The target is N-acetylmuramoyl-L-alanine amidase.

Target sequence: MSNSSLATYQRLTDNYDPRRNKIDTITIHCYVGQVTAKQGCDYFYNTDREVSSNYVVGRDGSIGLSVAENHRAWTSSSPSNDHRAITIEVASDTKPPYAVTDKAYSALITLVTDICKRNDIKRLVWSDNKSNRVNHRNGCNMTVHRDFASTACPGAYLYSRMADTAAQVNKRLSAGTTKPTAKPTTTIKIDAPSDVGGNDMTRGYFQVGDRNEGVYAYKQQLMLLKKKGIISQGVDNNNIFGAGTKTATKQVQLAAGITVDGLAGPQTIRVCYVLAAK

Starting minibinder sequence: MSDLERFMQELRKAIGGRAIYILVLVLQWGFEPELAEHRERLVDAESDREFISGLLDLTEDLLENRRDDFTPSEARQMEEMVRVMREILAE

Predicted starting complex, target first:
């Protein structure tokens, strides 16, 4: 489980539990204050109240992390909701309709899109029917605070826009456009220590049978090339250099006009990066 | 032997079996939007030496500004990669 790189500020509160459920739900809250992300996260860090959220979206479009995604936040007055949800507090006016700035709303869309991609949420489904939302009927995976408590949260501004939030996020999910998948993967640990047999690094290249962190990172570049249509061979998202990886490597080498041997050496890695970055 | 092959040979001598892993790890950071100038320099490189020069600048930026995103072992190996790149480029 990973956190969003869009959160350029982090201040982690102790107000959390270990997460018990797979993340499959988004719950959007109004903060009831036109805070920056820093101000919102600092509040959750310093408060004596038993409250928190995973993310804060500031009035300026800033994004902050207050509770890591592998932890359940204390946001929606419902443990059963929060254990399966990523919860987001969005800076808002303090009075009805609890308006949210355009920058904050735009940042919310971008953040939720990233959360959905990283947690394999393929589509957001909003229902105007509370019972459908709470019971996740018909694929519903968006909830709000007032589903679980007597509160105005998320306020009329955000509440009236939940279908639009879903539509905008879904448009981006179906387009397959996110920030580059080359976000560093060093926080996702595959159990492949460098001393595992079959990794003859005196060769200076990867080949069929190799299993290590370098192979995993190289395969992320191959997946980008497949997505761009530069190669036709897909690879599994793992750390194993298999027959499919060899075929994909040959396709990269052919496209780049270098020796086609299916061995991923420094030249192949360079040209793979260049092709992936175009 | 090309400069890129020579660089990687020297890097393997310095850090062993993690050489290609460290290379790919650093290159993947170039896909972050705030590092786009580094990515463009690497993509536009017309020679191995220009590529290594761009890689050096990216690696130094990461070590200066994002060290906490790497394990202590990874950061140390990236420092060794910087030293090796500087030696190759000084020739």
């Amino acid at each position: 489980m990973s956190n969003s790189s869009l959160a350029t500020y982090q201040r982690l509160t102790d107000n959390y539990d270990p997460r018990r459920n797979k993340i499959d739900t988004i719950t959007i809250h109004c903060y009831v204050g036109q805070v920056t992300a820093k101000q919102g996260c600092d509040y959750f860090y310093n408060t004596d109240r038993e409250v928190s959220s995973n993310y804060v979206v500031g009035r300026d479009g800033s994004i902050g992390l207050s509770v890591a995604e592998n932890h359940r936040a204390w946001t929606s007055s419902s443990p059963s909701n929060d254990h399966r949800a990523i919860t987001i507090e969005v800076a808002s006016d303090t009075k009805p309709p609890y308006a949210v700035t355009d920058k904050a709303y735009s940042a919310l869309i971008t953040l939720v899109t990233d959360i959905c991609k990283r947690n394999d949420i393929k589509r957001l489904v909003w229902s105007d029917n509370k019972s459908n939302r709470v019971n996740h009927r018909n694929g519903c995976n968006m909830t709000v605070h007032r589903d679980f408590a007597s509160t105005a949260c998320p306020g009329a501004y955000l509440y009236s826009r939940m279908a639009d939030t879903a539509a905008q996020v879904n448009k981006r999910l179906s387009a397959g456009t996110t920030k580059p998948t080359a976000k560093p993967t060093t926080t996702i640990k595959i159990d492949a220590p460098s001393d595992v047999g079959g990794n003859d690094m005196t060769r200076g290249y990867f080949q069929v049978g190799d299993r290590n962190e370098g192979v995993y990172a190289y395969k992320q570049q191959l997946m980008l090339l497949k997505k761009k249509g530069i190669i036709s061979q897909g690879v599994d998202n793992n750390n194993i250099f298999g027959a499919g990886t060899k075929t994909a490597t040959k396709q990269v080498q052919l496209a780049a006009g270098i020796t086609v041997d299916g061995l991923a050496g420094p030249q192949t890695i360079r040209v793979c990066y260049v092709l992936a970055a175009k | 032997m090309s400069d890129l092959e020579r660089f990687m040979q020297e890097l393997r001598k310095a850090i062993g079996g993690r050489a290609i892993y460290i290379l790919v790890l650093v290159l993947q950071w170039g896909f972050e939007p705030e590092l786009a100038e580094h990515r463009e320099r690497l993509v536009d490189a017309e020679s191995d030496r220009e590529f290594i020069s761009g890689l050096l600048d990216l690696t130094e930026d990461l070590l200066e500004n994002r060290r906490d995103d790497f394990t202590p072992s990874e950061a140390r190996q990236m420092e060794e990669m910087v030293r090796v790149m500087r030696e190759i480029l000084a020739e």

All structures and binding outcomes described here are computed predictions, and none comes from an assay.

The first step is F51Q, and this variant is predicted to lose much of the starting design's affinity. Binder Phe51, in helix 4, lies against target Arg270, and with glutamine there the binder has no reliable placement. An aromatic ring offers arginine a broad, flat surface that a flexible amide probably cannot replace.

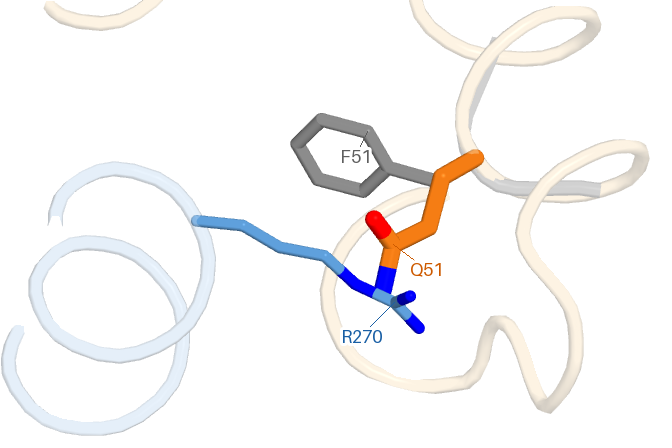
F51Q beside target Arg270, with the old side chain in gray, the new one in orange and the target in blue. Throughout, dashed lines are the polar contacts of just the one model drawn; the discussion ignores those that don't recur across predictions.

With V24W + Q28L + F51I applied, binding is expected to be sharply reduced. Originally, binder Val24 touches target Ala217 and Ile269, binder Gln28 meets target Ala182, and binder Phe51 rests on target Arg270. The variant's contacts are uncertain. Tryptophan may crowd the valine site, but losing the Phe51 ring could matter as much.

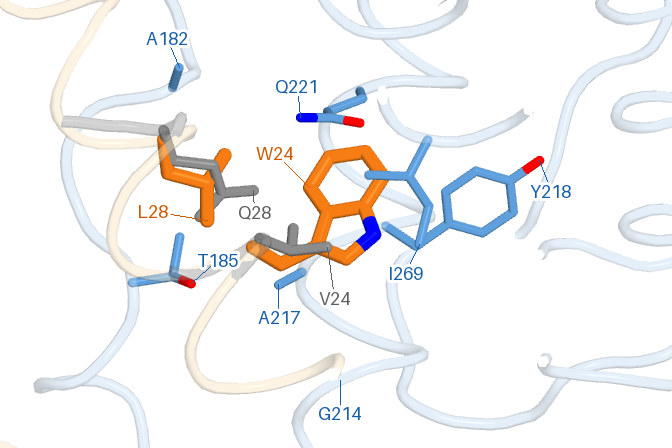
V24W and Q28L near target Ala182, Ala217, Gln221 and Ile269.

For A45K, predicted binding is lower. Binder Ala45 sits in a loop and hydrogen-bonds through its backbone to target Arg270. Lysine could in principle keep that bond, but no dependable pose emerges, perhaps because it brings positive charge close to the arginine.

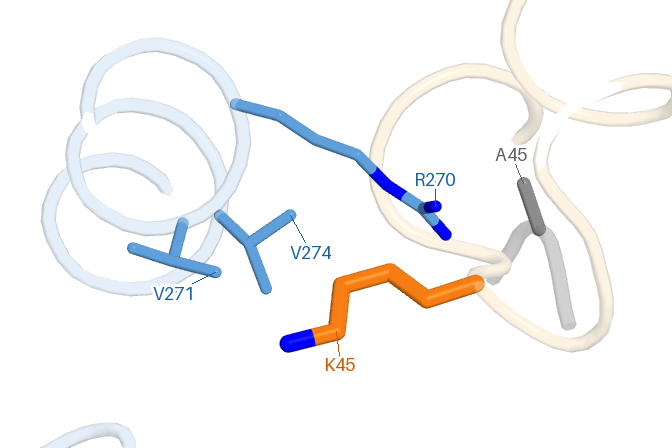
A45K with target Arg270, Val271 and Val274.

The F51D variant looks, in the model, like a far worse binder than the working design, which is still the starting sequence. Aspartate might seem a natural partner for target Arg270, yet the complex is no longer well defined. This suggests that opposite charge cannot substitute for the packing of the binder's phenylalanine.

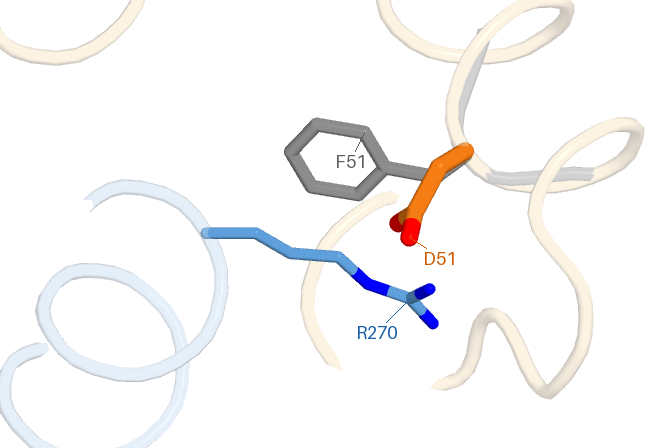
F51D next to target Arg270.

With L27I + L42V + E74D in place, the target is predicted to be engaged far worse than by the working design. Binder Leu27 (helix 2) and Leu42 (helix 3) both lean on target Tyr273, while binder Glu74 has no lasting target contact. The variant cannot be placed with confidence. Side chains that branch nearer the backbone may fit the tyrosine poorly, though no single mutation can be blamed.

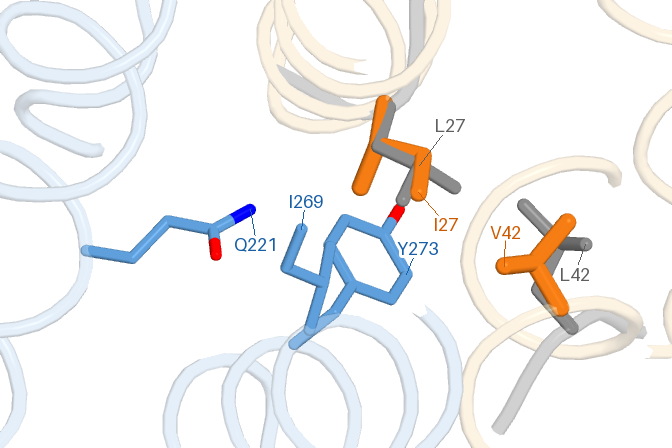
L27I and L42V with target Gln221, Ile269 and Tyr273.

The F51A variant's affinity is estimated to be far lower than that of the working design. Alanine removes the ring that meets target Arg270 and leaves the binding mode unresolved. Since amide, acid and methyl side chains all fare badly here, the likely common cause is the loss of a large aromatic surface.

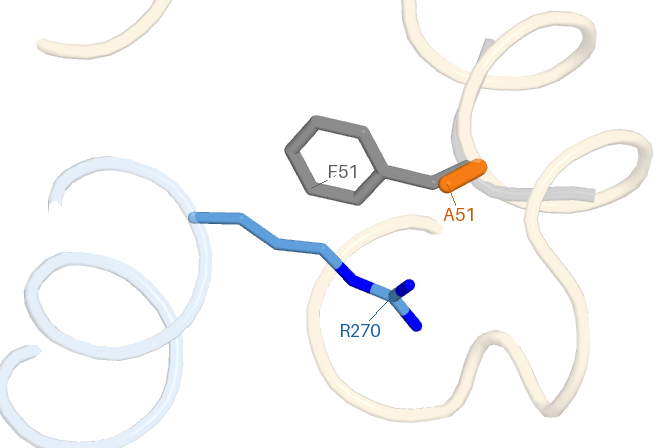
F51A alongside target Arg270.

The L27Y variant is predicted to lose affinity heavily. Binder Leu27 nestles against target Tyr273 and hydrogen-bonds to it through the backbone, whereas the variant yields no trustworthy contacts. A rigid phenol may be too large for a site that accommodates leucine.

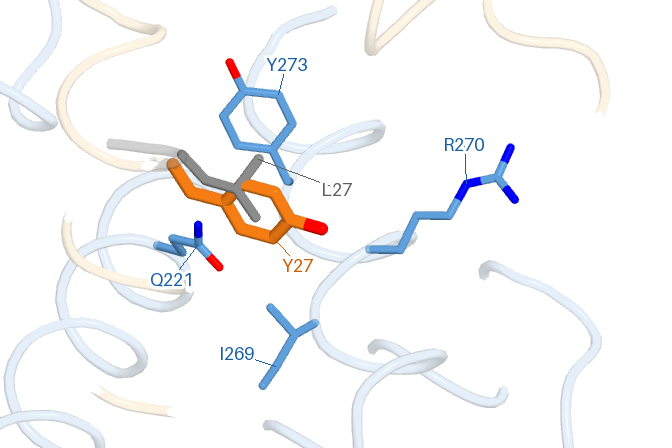
L27Y among target Gln221, Ile269, Arg270 and Tyr273.

With Q28N applied, binding is expected to be greatly enhanced. Binder Gln28, in helix 2, only rests against target Ala182, but asparagine hydrogen-bonds to target Gln221 and the backbone of target Ala217. Being one methylene shorter apparently puts the amide where it can pair with them.

The pose also shifts: binder Leu23 moves from target Ile269 to Pro266, and binder Phe31 and Val43 reach target Gln221 and Ala277, respectively. Q28N is carried into the working design.

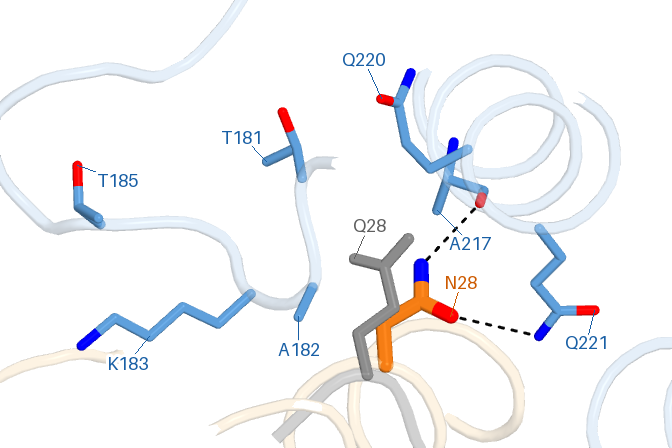
Q28N with target Ala182, Ala217, Gln220 and Gln221.

For G17P + N28V + D68Q, computed binding is much lower, and no clear pose remains. Valine cannot make the side-chain hydrogen bonds of binder Asn28 to target Ala217 and Gln221. Proline may also strain the loop where binder Gly17 grazes target Met201 and Thr202, so the cause is not isolated. Binder Asp68 has no steady contact to lose.

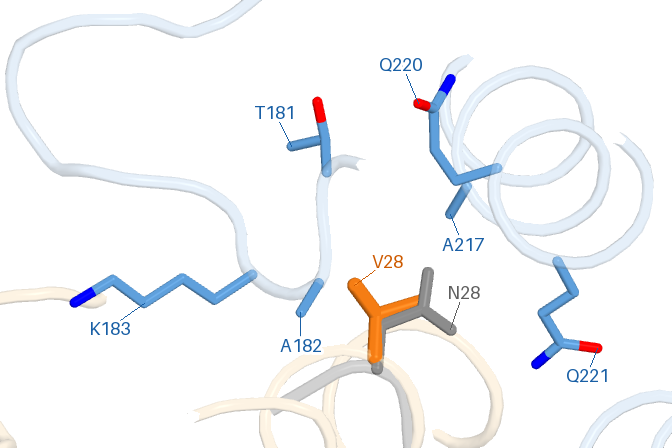
N28V near target Ala182, Ala217 and Gln221.

The R12I + L23Y + G30S variant is modelled as a better binder than the working design. In helix 1, binder residue 12 trades target Gly204 for Thr202. In helix 2, binder Tyr23 keeps leucine's contact with target Pro266, hydrogen-bonds to that proline's backbone and reaches target Ile269. Binder Ser30 packs against and hydrogen-bonds to target Tyr273, which glycine hardly touched.

As the pose adjusts, binder Leu27 loses its backbone bond to target Tyr273, and binder Phe31 leaves target Gln221. The new hydroxyls plausibly outweigh these losses, but the gain belongs to the three mutations together, and all join the working design.

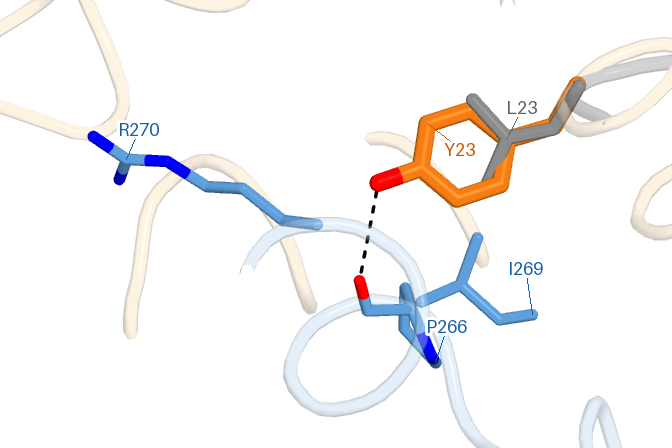
L23Y with target Pro266, Ile269 and Arg270.

With R18P in place, the target is predicted to be engaged about as well as by the working design. Binder Arg18, at the start of helix 2, forms a salt bridge with target Glu213, while proline makes no stable contact in the shifted pose. The bridge may contribute little, or proline's suitability for a helix start may offset its loss. The mutation is not kept.

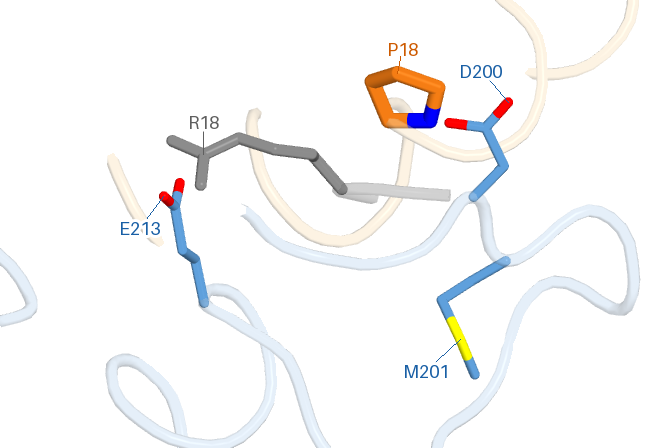
R18P near target Asp200, Met201 and Glu213.

The N28F + F31N + E34S variant's affinity is estimated to be far below that of the working design. Binder Phe28 touches target Ala217 without asparagine's hydrogen bonds. Binder Phe31 had covered target Leu224, Tyr273, Ala276 and Ala277, but Asn31 only skims target Gln221 and Tyr273. Binder residue 34 has no steady contact either way.

The binder shifts, gaining contacts at target Gly204 and Phe206 but losing others at Glu213, Tyr273 and Lys278. Polar and aromatic groups have effectively swapped places, which probably suits neither site.

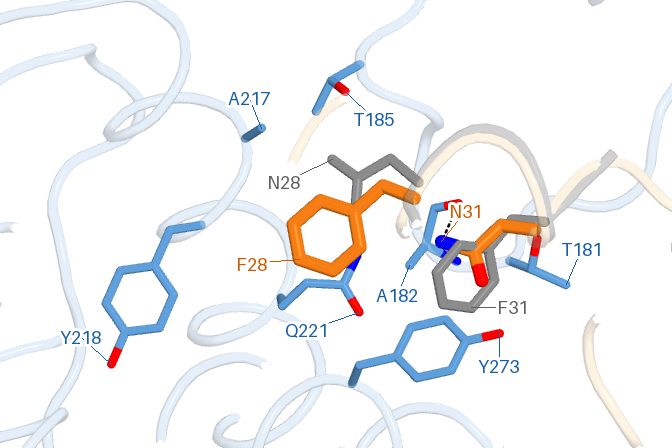
N28F and F31N with target Ala217, Gln221 and Tyr273.

The D44T + S47D + E74F variant is predicted to roughly keep its affinity. Binder Glu74, in helix 5, sits near the like charge of target Glu213, whereas Phe74 meets target Ala192. Binder Tyr21 also picks up target Pro193, Met201 and Phe206 as the pose moves, while binder positions 44 and 47 still make little or no contact. The contacts do not explain why the extra packing brings no gain, and the working design is unchanged.

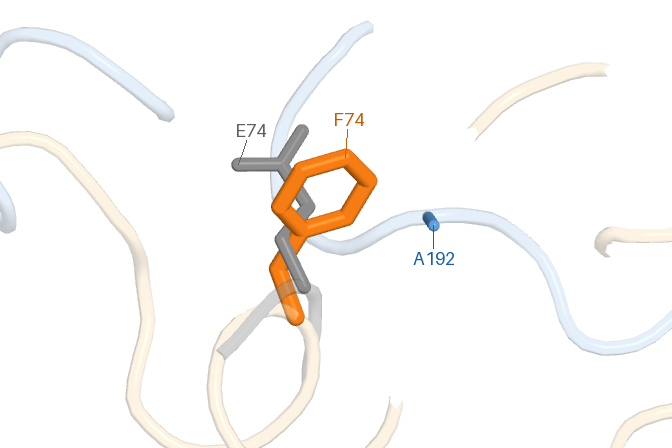
E74F beside target Ala192.

With I20M + A45E + D48E applied, predicted binding is strongly reduced. Binder Ile20, in helix 2, fits against target Tyr205, Phe206 and Ile269, and methionine gives up Ile269 while spreading to target Met201, Gly204 and Gly265. Binder Glu45 retains the backbone bond to target Arg270. Binder Glu48 still bonds to target Gln267 but lacks aspartate's salt bridge to Arg270. Losing that bridge or the compact isoleucine fit could account for the drop.

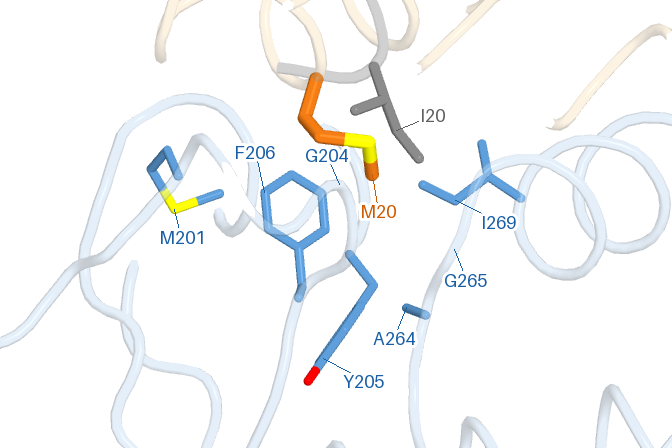
I20M among target Met201, Gly204, Tyr205, Phe206, Gly265 and Ile269.

For Y21H + N28W + S47E, modelled binding is far lower. Binder His21 keeps tyrosine's contact with target Gly214 but not Glu213, and binder residue 47 still only brushes target Arg270. In the altered pose, binder Trp28 lies across target Ala217, Gln220 and Gln221 without hydrogen-bonding. Bulk again seems a poor exchange for asparagine's polar pairing, although the other mutations may contribute.

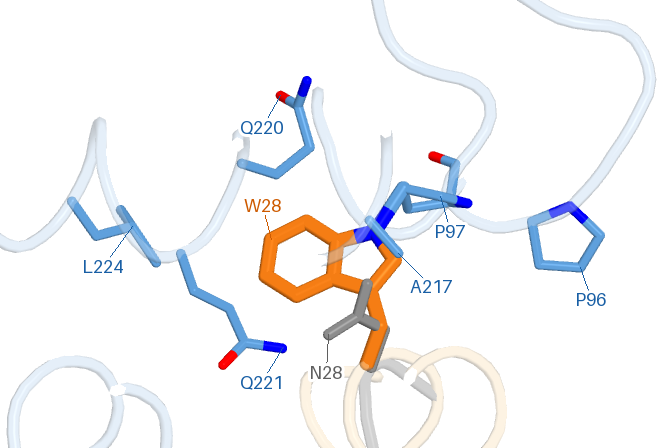
N28W with target Ala217, Gln220, Gln221 and Leu224.

The Y21F + V24Y + R41M variant looks, by prediction, like a much worse binder than the working design. Binder Phe21 holds target Glu213 but loses Gly214, and binder residue 41 stays without a steady partner. Binder Tyr24 keeps valine's contacts with target Ala217 and Ile269 and extends to Gln221. Its size may displace the binder, since the bond from binder Asn28 to target Ala217 disappears, and binder Phe31 and Val43 leave target Leu224 and Ala277, respectively.

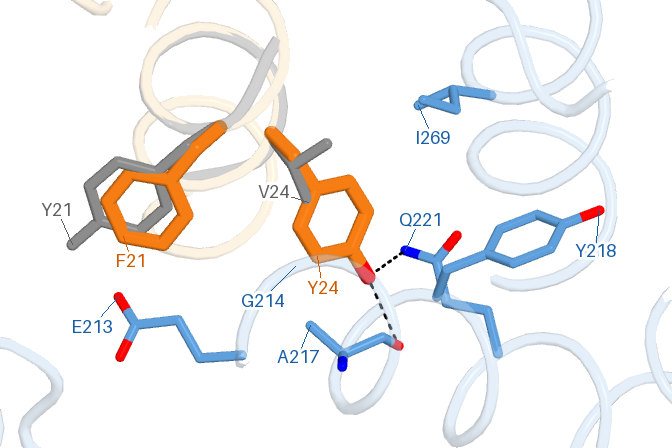
V24Y and Y21F with target Glu213, Gly214, Ala217, Gln221 and Ile269.

With E37R + D44N + E46P in place, the target is expected to be engaged about as well as before. Binder positions 37 and 44, in helix 3, make no persistent contact in either form, and loop position 46 stays at the fringe of target Arg270. Their peripheral location probably explains the tolerance, despite a shift in pose. These mutations are not carried forward.

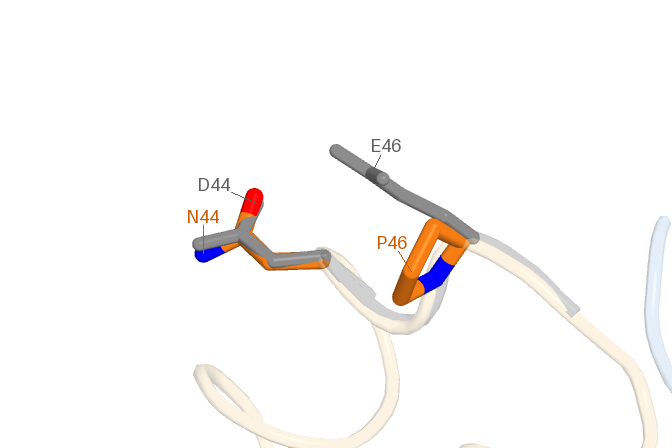
D44N and E46P, with no target residue close enough to be drawn.

The best design overall is the starting sequence with R12I + L23Y + Q28N + G30S. It is predicted to bind far better than the start, with a confidently modelled interface.

Final sequence: MSDLERFMQELIKAIGGRAIYIYVLVLNWSFEPELAEHRERLVDAESDREFISGLLDLTEDLLENRRDDFTPSEARQMEEMVRVMREILAE

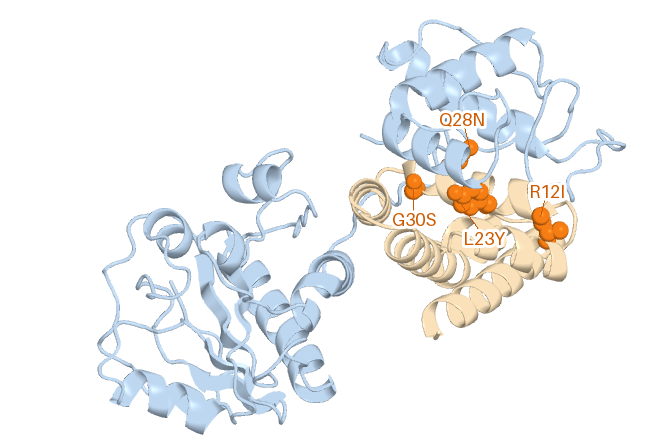
The whole final complex, with the target in pale blue, the binder in pale orange and the side chains that differ from the start as orange spheres.

The predictions favor a binder whose helix 2 combines close-fitting hydrophobic side chains with well-placed polar ones. The clearest preference is asparagine at binder position 28, bonding to target Ala217 and Gln221. Nearby, binder Ile20 and Val24 cover target Ile269, and binder Leu27, Phe31 and Leu42 gather around target Tyr273. Binder Tyr23 and Ser30 add hydrogen bonds to target Pro266 and Tyr273, and are favored as a set with Ile12. Target Arg270 is best served by phenylalanine at binder position 51, alongside the salt bridge from binder Asp48 and the backbone bond from binder Ala45.

Single mutations argue against small or polar residues at binder position 51, tyrosine at 27 and lysine at 45. Combined mutations argue, less firmly, against aromatics at 24, hydrophobic residues at 28 and a small polar residue at 31. Binder positions 18, 37, 44, 46, 47 and 74 appear to tolerate change without benefit. Across this interface, the predictions favor side-chain fit and hydrogen-bond geometry over added bulk.